The starting design was a nanobody that sat along a strand and a neighbouring helix of its target, the 4,4'-diaponeurosporenoate glycosyltransferase from Kocuria. All structures and binding outcomes here were predictions, with no experimental measurements behind them.

Target sequence: MIAAIIPAHDEAARVGHAVTSLHRQTRPPERILVMSDESTDATVDVALRAGAEVLLTVDNLHHRAGALNQALSTVRMEAGDLVLLLDPDTELPAGFLARALTALQDRNVGAVSARASAGGGAAALVRWCALEDVHRSFGRYCDEGPVTGHARLALDLEAVGWRLAAPLEAEQDVPMSDPVGALHRTLAQPVAA

Starting nanobody: QVQLQESGGGLVQAGGSLRLSCAASGRGIRRYFLGWYRQAPGKEREFVATISYGGYAYYADSVKGRFTISRDNAKNTVYLQMNSLKPEDTAVYYCAANRYGVGGGGTVGPDYVDYWGQGTQVTVSS

Predicted starting complex, target first:
């Protein structure tokens, strides 16, 4: 089972596109959870209209990392499950999860991410058991200090003995023969409400 | 820390209408979906409708098209307009606050509710 988790604060303009890109995966996640952290705009409603689950944070003092830690502490996952961590401003190419699953066939690999030069935010597919190893060793899933995001997660996973796959290229997710069509799909995606 | 007080229940004939109100108070009401659940005699409490702070509403299939939930954020009050009432709508109706919502027509079970009101009786006669 793949659960996608999207931490969001005032992302009404973008979160709908992120959720829609997950519905359009050739291998969709079974769950899409937007973790809304004190949003004052239409973030919650846009996420619900796009077909996501939404959870609202409780007294979060640690921005994105705090929102992720609350979400990861709330979800009920099994050791063989996978978590997709997706920033609310990131639209994934349709083949991303299928390619990421191939990279995770090596059982020593705990995570695979999108290459940062692909533009937008960040995405990583992570084994639940690897996140639990991080939690067991550090007492939390995501570090709430000054180094945040996928770079800190990579350090934590390596520190507990997991390997990381090489980052996936964005162009590998473009439909094979149609890079112009990929651009049109990006531009034609529904505007977030 | 959230307090919920329902009103507007009563006896109505089948085909009739009622409007329930729920006054919410407490810190951080905007952090909650507000909604309605109901419990018929001998049955478990079931989801009826919920609404986000921004006005996104979703309903149980059994009431869709007949019930309308709305929310007045200035008054911290949620309403349930119940039209075309049927005897099977007879139940105690509870106002509820929770932090979990489901898009695409999903329902939120009572185990996700953080705060309950005391309930108001709705009785629909044949």
């Amino acid at each position: 089972m793949i659960a996608a988790i999207i931490p969001a604060h005032d992302e009404a303009a973008r979160v709908g596109h992120a959720v829609t890109s997950l519905h359009r995966q050739t291998r969709p996640p079974e769950r899409i959870l937007v973790m809304s952290d004190e949003s004052t705009d239409a973030t919650v409603d846009v996420a619900l209209r796009a077909g996501a689950e939404v959870l609202l944070t409780v007294d979060n003092l640690h921005h994105r990392a705090g929102a992720l830690n609350q979400a990861l502490s709330t979800v009920r996952m099994e050791a063989g499950d996978l978590v997709l961590l997706l920033d609310p401003d990131t639209e994934l190419p349709a083949g991303f999860l299928a390619r990421a699953l191939t990279a995770l066939q090596d059982r020593n690999v705990g995570a695979v991410s999108a290459r940062a030069s692909a533009g937008g935010g960040a995405a990583a597919l992570v084994r639940w058991c690897a996140l639990e190893d991080v939690h067991r060793s550090f007492g939390r899933y995501c570090d709430e200090g000054p180094v945040t995001g996928h770079a800190r997660l990579a350090l934590d996973l390596e520190a507990v003995g997991w390997r990381l796959a090489a980052p996936l290229e964005a162009e590998q997710d473009v439909p094979m023969s149609d890079p112009v069509g990929a651009l049109h799909r990006t531009l034609a995606q529904p505007v977030a409400a | 820390q959230v307090q919920l007080q329902e009103s507007g229940g009563g006896l109505v004939q089948a085909g009739g209408s009622l409007r329930l109100s729920c006054a919410a108070s407490g810190r951080g009401i905007r952090r909650y979906f507000l909604g309605w659940y109901r419990q018929a005699p001998g049955k478990e409490r079931e989801f009826v409708a919920t609404i986000s702070y921004g006005g996104y509403a979703y309903y149980a299939d059994s009431v869709k098209g007949r019930f309308t939930i709305s929310r007045d954020n200035a008054k911290n009050t949620v309403y349930l307009q119940m039209n075309s009432l049927k005897p099977e709508d007879t139940a105690v109706y509870y106002c509820a606050a929770n932090r979990y919502g489901v898009g695409g027509g999903g329902t939120v079970g009572p185990d996700y509710v953080d705060y309950w009101g005391q309930g108001t009786q709705v009785t629909v006669s044949s």

Numbering runs sequentially along each chain, without an antibody scheme, and residues belong to the binder unless marked as the target's. In CDR3, the backbones of R99, G101 and G103 hydrogen-bonded to those of target L56, V54 and A52, respectively, while Y100 bonded to target E53. CDR2 faced the helix, with S52 bonding to target D45 and Y56 resting against target D45, L48 and R49. In CDR1, F33 covered a hydrophobic patch and R31 formed salt bridges with target E38 and D59. This design was the first baseline, the running best against which each variant was compared.

R27N+Y58I changed a CDR1 arginine and a CDR2 tyrosine, neither in steady contact with the target. The variant ranked better and became the baseline. The new residues also stayed off the interface, but Y100 gained packing against target L55. The benefit was probably indirect and could not be assigned to either edit.

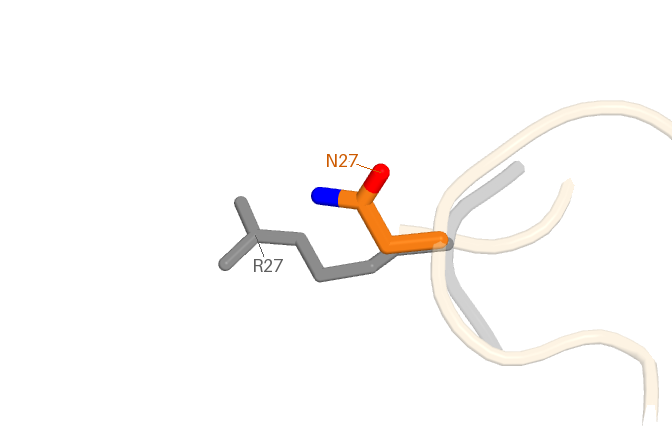
R27N is shown with the old side chain gray and the new one orange; target residues, blue in close-ups, are too distant to be drawn here. The close-ups each come from a single predicted structure, whose polar contacts are dashed; only those that persist from model to model count as bonds in the text.

Y56W+R99Y enlarged the ring lying against target D45, L48 and R49 and replaced the arginine that touched target L56 and V58. It scored far below the baseline and was dropped. No reliable pose emerged, so there were no contacts to explain the loss.

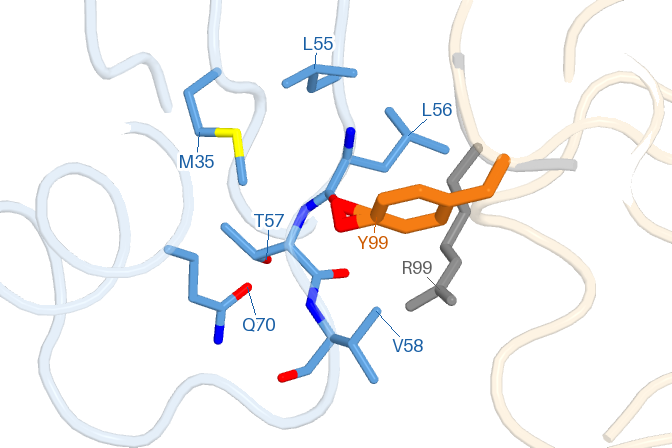
R99Y is shown with target M35, L55, L56, T57, V58 and Q70.

F33L+N98L shrank the CDR1 side chain covering target V44, L48, V54 and L56 and replaced a CDR3 asparagine that had no lasting contact. The modelled interaction got stronger, and both edits were carried forward. L33 only grazed target L48, and L98 found no steady partner. Y56 stopped packing against target D45, but the backbones of G54 and G55 gained hydrogen bonds to it. A smaller residue at 33 may have let CDR2 settle around this carboxylate, although neither edit was tested alone.

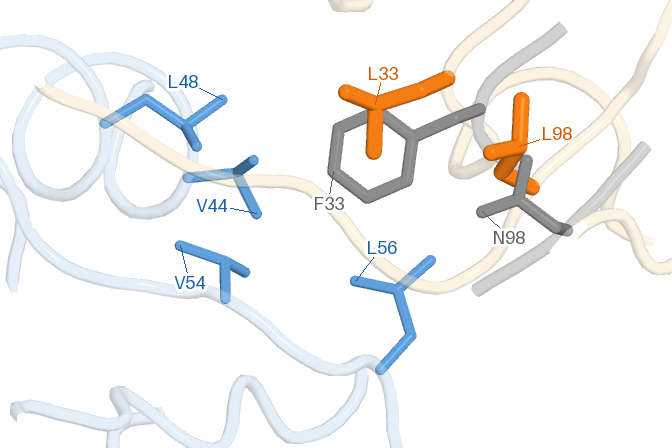
F33L+N98L is shown with target V44, L48, V54 and L56.

A57T added a branch and a hydroxyl at a CDR2 position without stable target contacts. The ranking was essentially unchanged, and the baseline kept alanine. Threonine did not engage the target either, consistent with a side chain outside the interface.

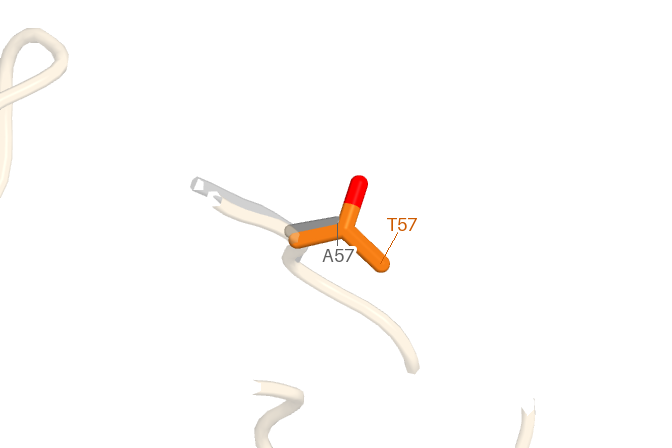
A57T is shown with no target residue near enough to draw.

S52Y+G103D replaced the serine bonded to target D45 and the glycine paired with target A52. By the model, this variant was much less likely to bind, and it was set aside. Y52 lay against target V44 and D103 brushed target L48. Both original hydrogen bonds disappeared, as did the one from G54 to target D45. One or both larger side chains probably held their loops out of bonding position.

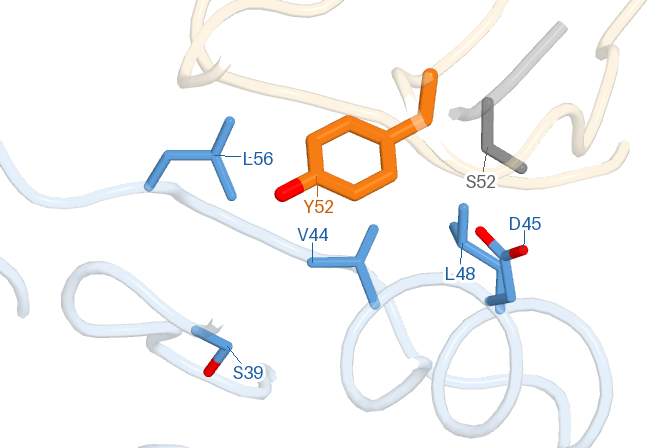
S52Y is shown with target S39, V44, D45, L48 and L56.

R30S removed a positive charge from CDR1, where the arginine had no consistent target partner. It scored above the baseline and was retained. S30 made no steady contact itself, but R31 now packed against target T40 and bonded to its backbone, and Y32 reached target L56. The small serine may have allowed its neighbours to sit more favorably.

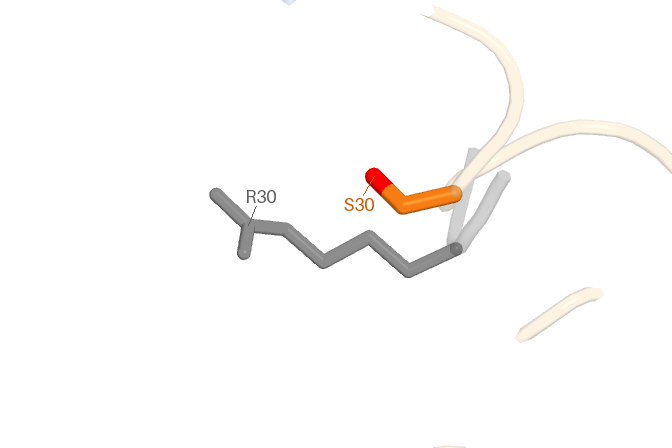
R30S is shown without target residues, none being close enough.

R31N+R99I exchanged the arginine on target T40 and the arginine lying across target L55, L56 and V58. The modelled interaction became much weaker, so the baseline stood. In a shifted pose, N31 only skimmed target E38, S39 and L56. I99 kept the packing and backbone pairing but lacked arginine's additional hydrogen bond to the target L56 backbone. Y32 also left target L56, and G54 and G55 released target D45. Either arginine could have been helping to hold the loops in place.

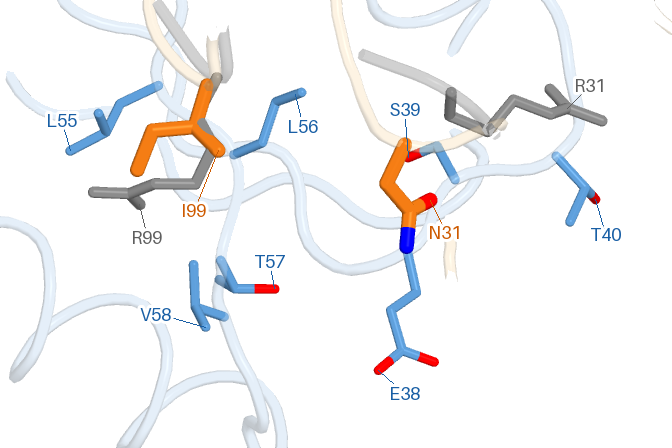
R31N+R99I is shown with target E38, S39, T40, L55, L56, T57 and V58.

R31N alone shortened and neutralized the side chain that engaged target T40. It ranked far worse and was not kept. N31 touched target E38 and bonded to the backbone of target T57, while the Y32 packing and the bonds from G54 and G55 to target D45 were again lost. This edit therefore sufficed for a large predicted loss, suggesting that arginine's reach helped position both CDR1 and CDR2.

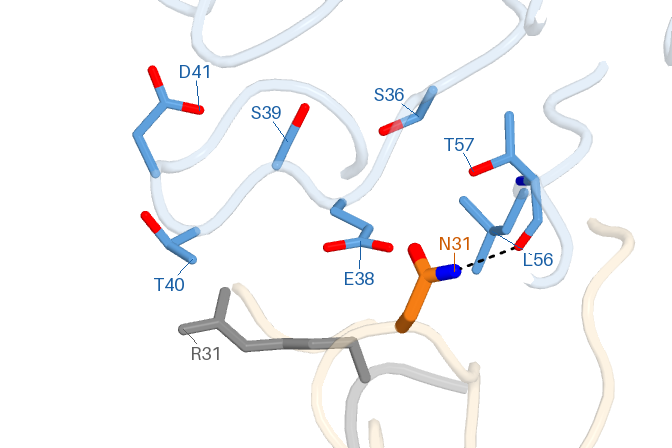
R31N is shown with target S36, E38, S39, T40, D41, L56 and T57.

G54K+R99I altered a glycine whose backbone bonded to target D45, together with the arginine spanning target L55, L56 and V58. The pair was expected to reduce affinity sharply and was discarded. The binder could not be placed with confidence. Lysine may have strained a turn suited to glycine, but its effect was inseparable from that of R99I.

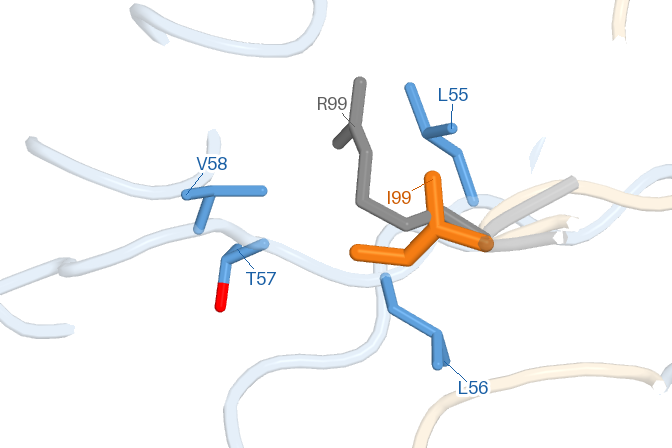
R99I is shown on the earlier design's pose with target L55, L56, T57 and V58.

R31N+G104L changed the arginine at target T40 and a CDR3 glycine that lightly touched target L48 and G51. The result scored well below the baseline, which was retained. L104 packed against target G51, and N31 again bonded to the target T57 backbone. Y56 gained packing against target D45, but its backbone bond and that of G54 were lost, along with the Y32 contact. Leucine evidently did not compensate for R31N.

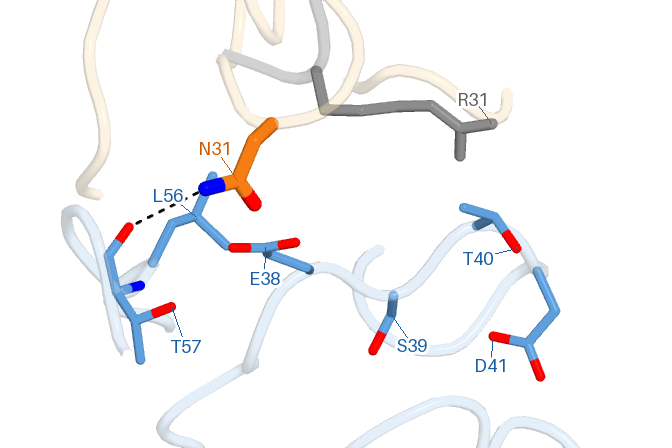
R31N is shown with target E38, S39, T40, D41, L56 and T57.

Y56G+G103T removed the ring resting on target L48 and R49 and added a side chain to the glycine paired with target A52. The variant ranked much worse and went no further. G56 scarcely reached target D45, and T103 bonded to the backbone of target L48 instead of A52. The pose moved, taking R31 from target T40 to target E38 and D59 and putting L33 against target L56 in place of Y32. Lost helix packing, disturbed strand pairing or both could have been responsible.

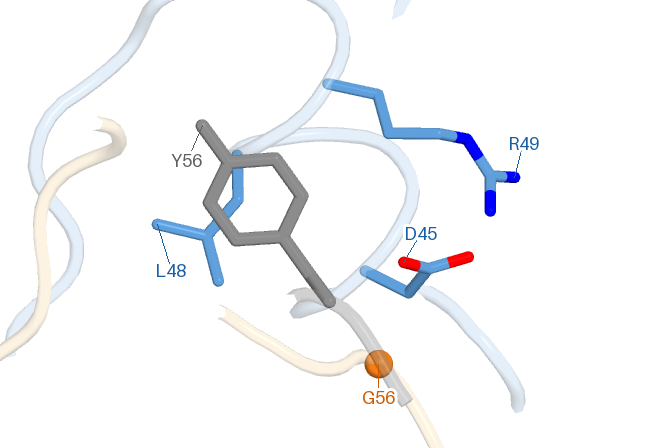
Y56G is shown with target D45, L48 and R49.

G55N+Y56W modified adjacent CDR2 residues whose backbones bonded to target D45, the tyrosine also covering target L48 and R49. Predicted binding became far less likely, and neither edit was adopted. W56 packed against all three of those target residues and N55 made slight contact with target D45, but neither kept its backbone bond. R31 left target T40 and Y32 left target L56, suggesting that the disturbance spread to CDR1.

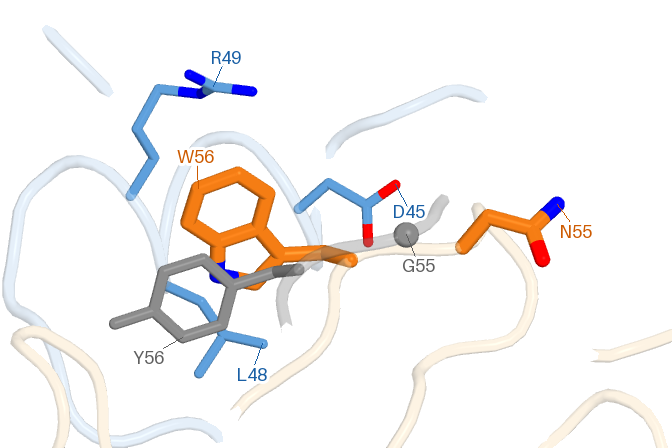
G55N+Y56W is shown with target D45, L48 and R49.

R99H put a shorter, mostly neutral ring in place of the arginine along target L55, L56 and V58. The modelled interaction weakened greatly, so arginine stayed. H99 preserved the backbone pairing and the packing against target L56 and V58, but lost target L55 and the additional bond to the target L56 backbone. R31 moved from target T40 to target E38, and Y32 lost its contact. Arginine's length and hydrogen-bonding tip thus appeared to matter beyond the backbone pairing.

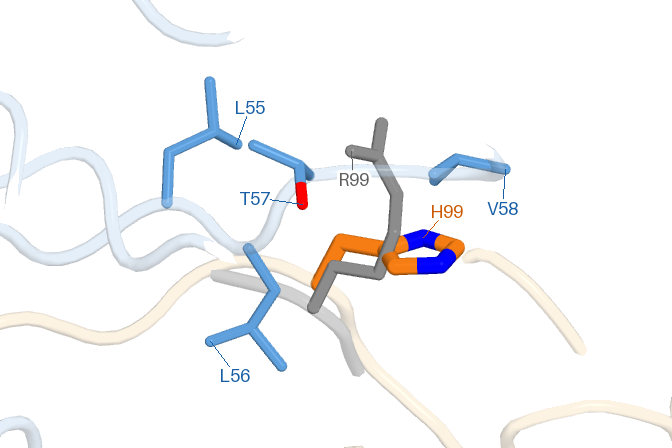
R99H is shown with target L55, L56, T57 and V58.

G54E+G103Y gave side chains to the glycines bonded to target D45 and A52. It ranked far below the baseline and was rejected. The pose was too uncertain for contacts to be read. Repulsion between glutamate and target D45, or crowding by tyrosine at the end of the strand, were possible causes.

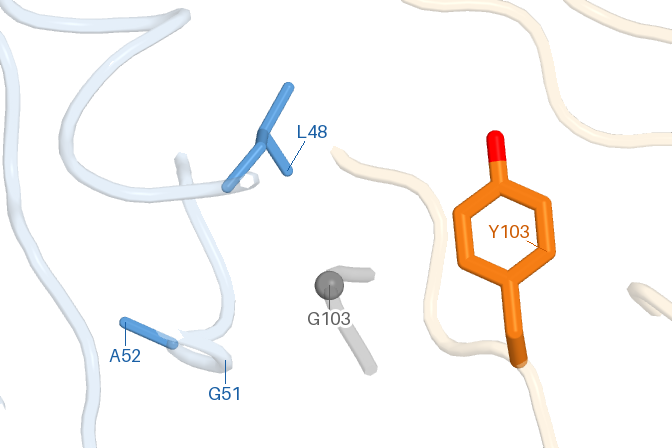
G103Y is shown on the earlier design's pose with target L48, G51 and A52.

Y32I+G101I replaced the tyrosine touching target L56 and the glycine paired with target V54. A large reduction in affinity was predicted, and the baseline was unchanged. I32 had no steady contact, although L33 now met target L56. I101 kept the backbone bond and added packing against target L48. Loss of the aromatic contact or strain from a branched residue at 101 may have outweighed these gains, but the contacts did not settle which.

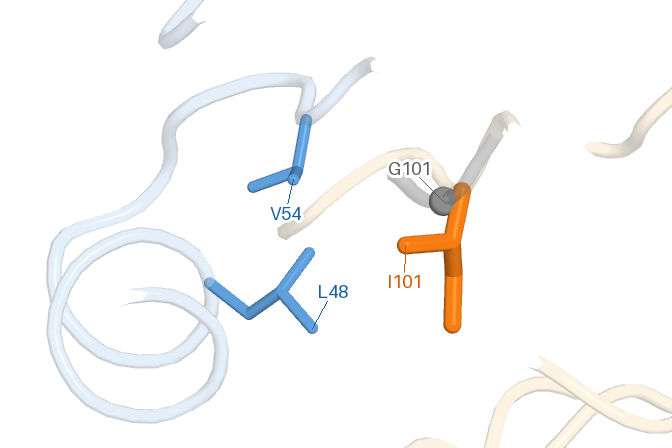
G101I is shown with target L48 and V54.

Y56F+G103L took the hydroxyl from the ring on target L48 and R49 and enlarged the glycine bonded to target A52. The variant scored much lower and was not carried forward. It yielded no dependable pose. Every replacement of G103 had accompanied a large loss, hinting at a need for glycine, but each came with a second edit.

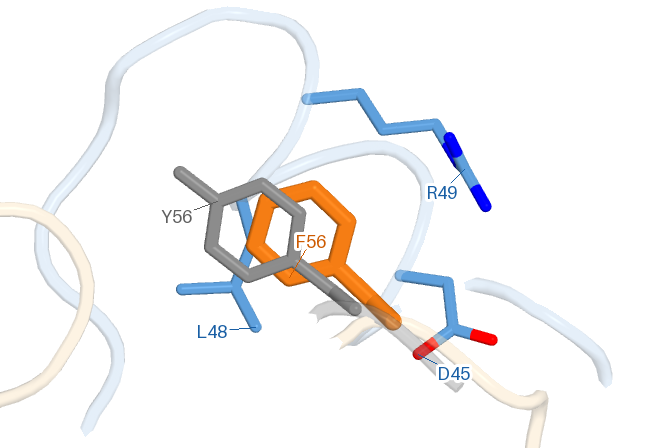
Y56F is shown with target D45, L48 and R49.

Y56W by itself widened the ring against target L48 and R49, on a residue whose backbone bonded to target D45. The model made binding much less likely, and tyrosine was kept. W56 preserved all of these contacts, so they did not explain the result. Farther away, R31 traded target T40 for target E38 and Y32 came off target L56, perhaps because the bulkier ring subtly changed how the binder sat.

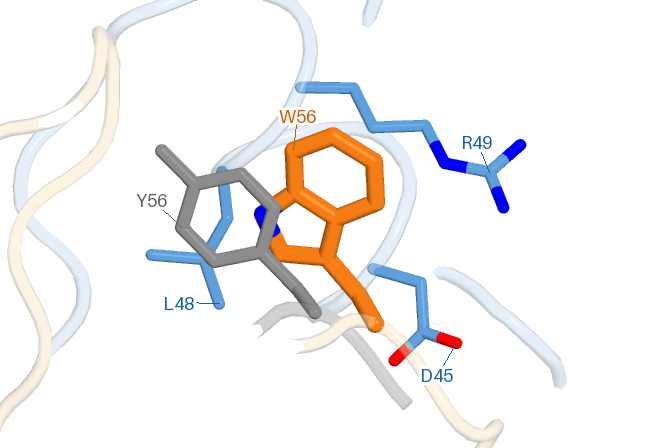
Y56W is shown with target D45, L48 and R49.

R99F substituted a nonpolar ring for the arginine that covered target L55, L56 and V58 and bonded to the target L56 backbone. It ranked far worse and was dropped. No trustworthy pose was obtained, but the outcome agreed with R99H in suggesting that a rigid ring could not replace a long, flexible hydrogen-bond donor.

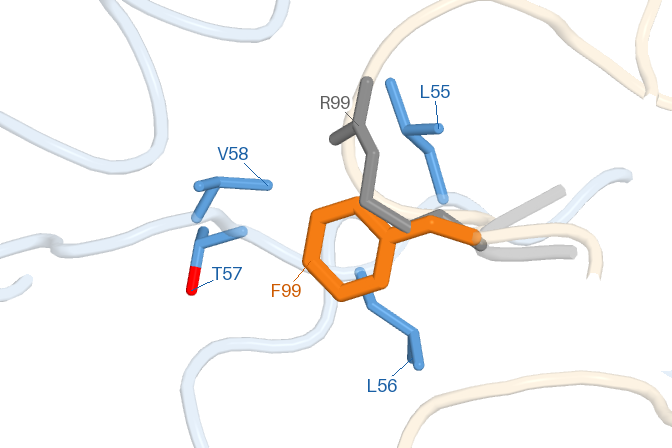
R99F is shown on the earlier design's pose with target L55, L56, T57 and V58.

The best design overall carried R27N+R30S+F33L+Y58I+N98L. It ranked far better than the start, and its interface was predicted with confidence.

Final nanobody: QVQLQESGGGLVQAGGSLRLSCAASGNGISRYLLGWYRQAPGKEREFVATISYGGYAIYADSVKGRFTISRDNAKNTVYLQMNSLKPEDTAVYYCAALRYGVGGGGTVGPDYVDYWGQGTQVTVSS

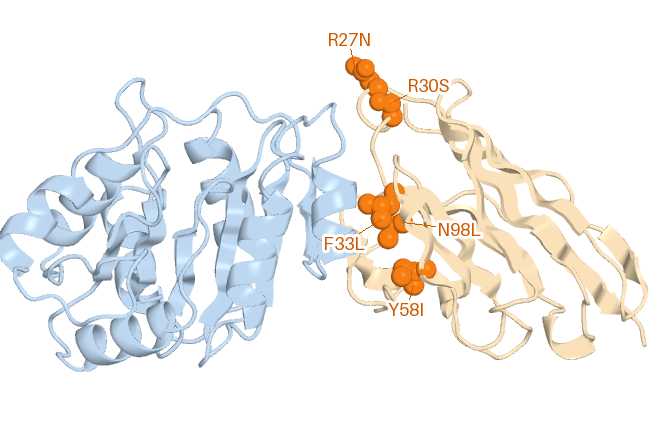
The whole final complex is shown with the target pale blue, the binder pale orange and the side chains that differ from the start as orange spheres.

The predictions favored a binder that paired its CDR3 backbone with target A52, V54 and L56 while gathering CDR2 hydrogen bonds around target D45. Along the strand, this meant arginine at 99 for packing and hydrogen bonding, Y100 against target E53 and L55, and glycines at 101 and 103. At the helix, it meant a small hydroxyl side chain at 52, glycines at 54 and 55, and tyrosine at 56 against target L48 and R49. In CDR1, the preferred arrangement had arginine at 31 reaching target T40 and an aromatic residue at 32 on target L56, flanked by the smaller S30 and L33. Single edits supported the choices at 30, 31, 56 and 99, whereas the others rested on paired edits or, for Y100, on contacts alone.

The gains came from edits beside or away from the residues that carried the final interface. The predictions argued against shorter or ring-shaped replacements for R31 and R99, against tryptophan at 56 and, less certainly, against bulk or charge at S52 and the hydrogen-bonding glycines.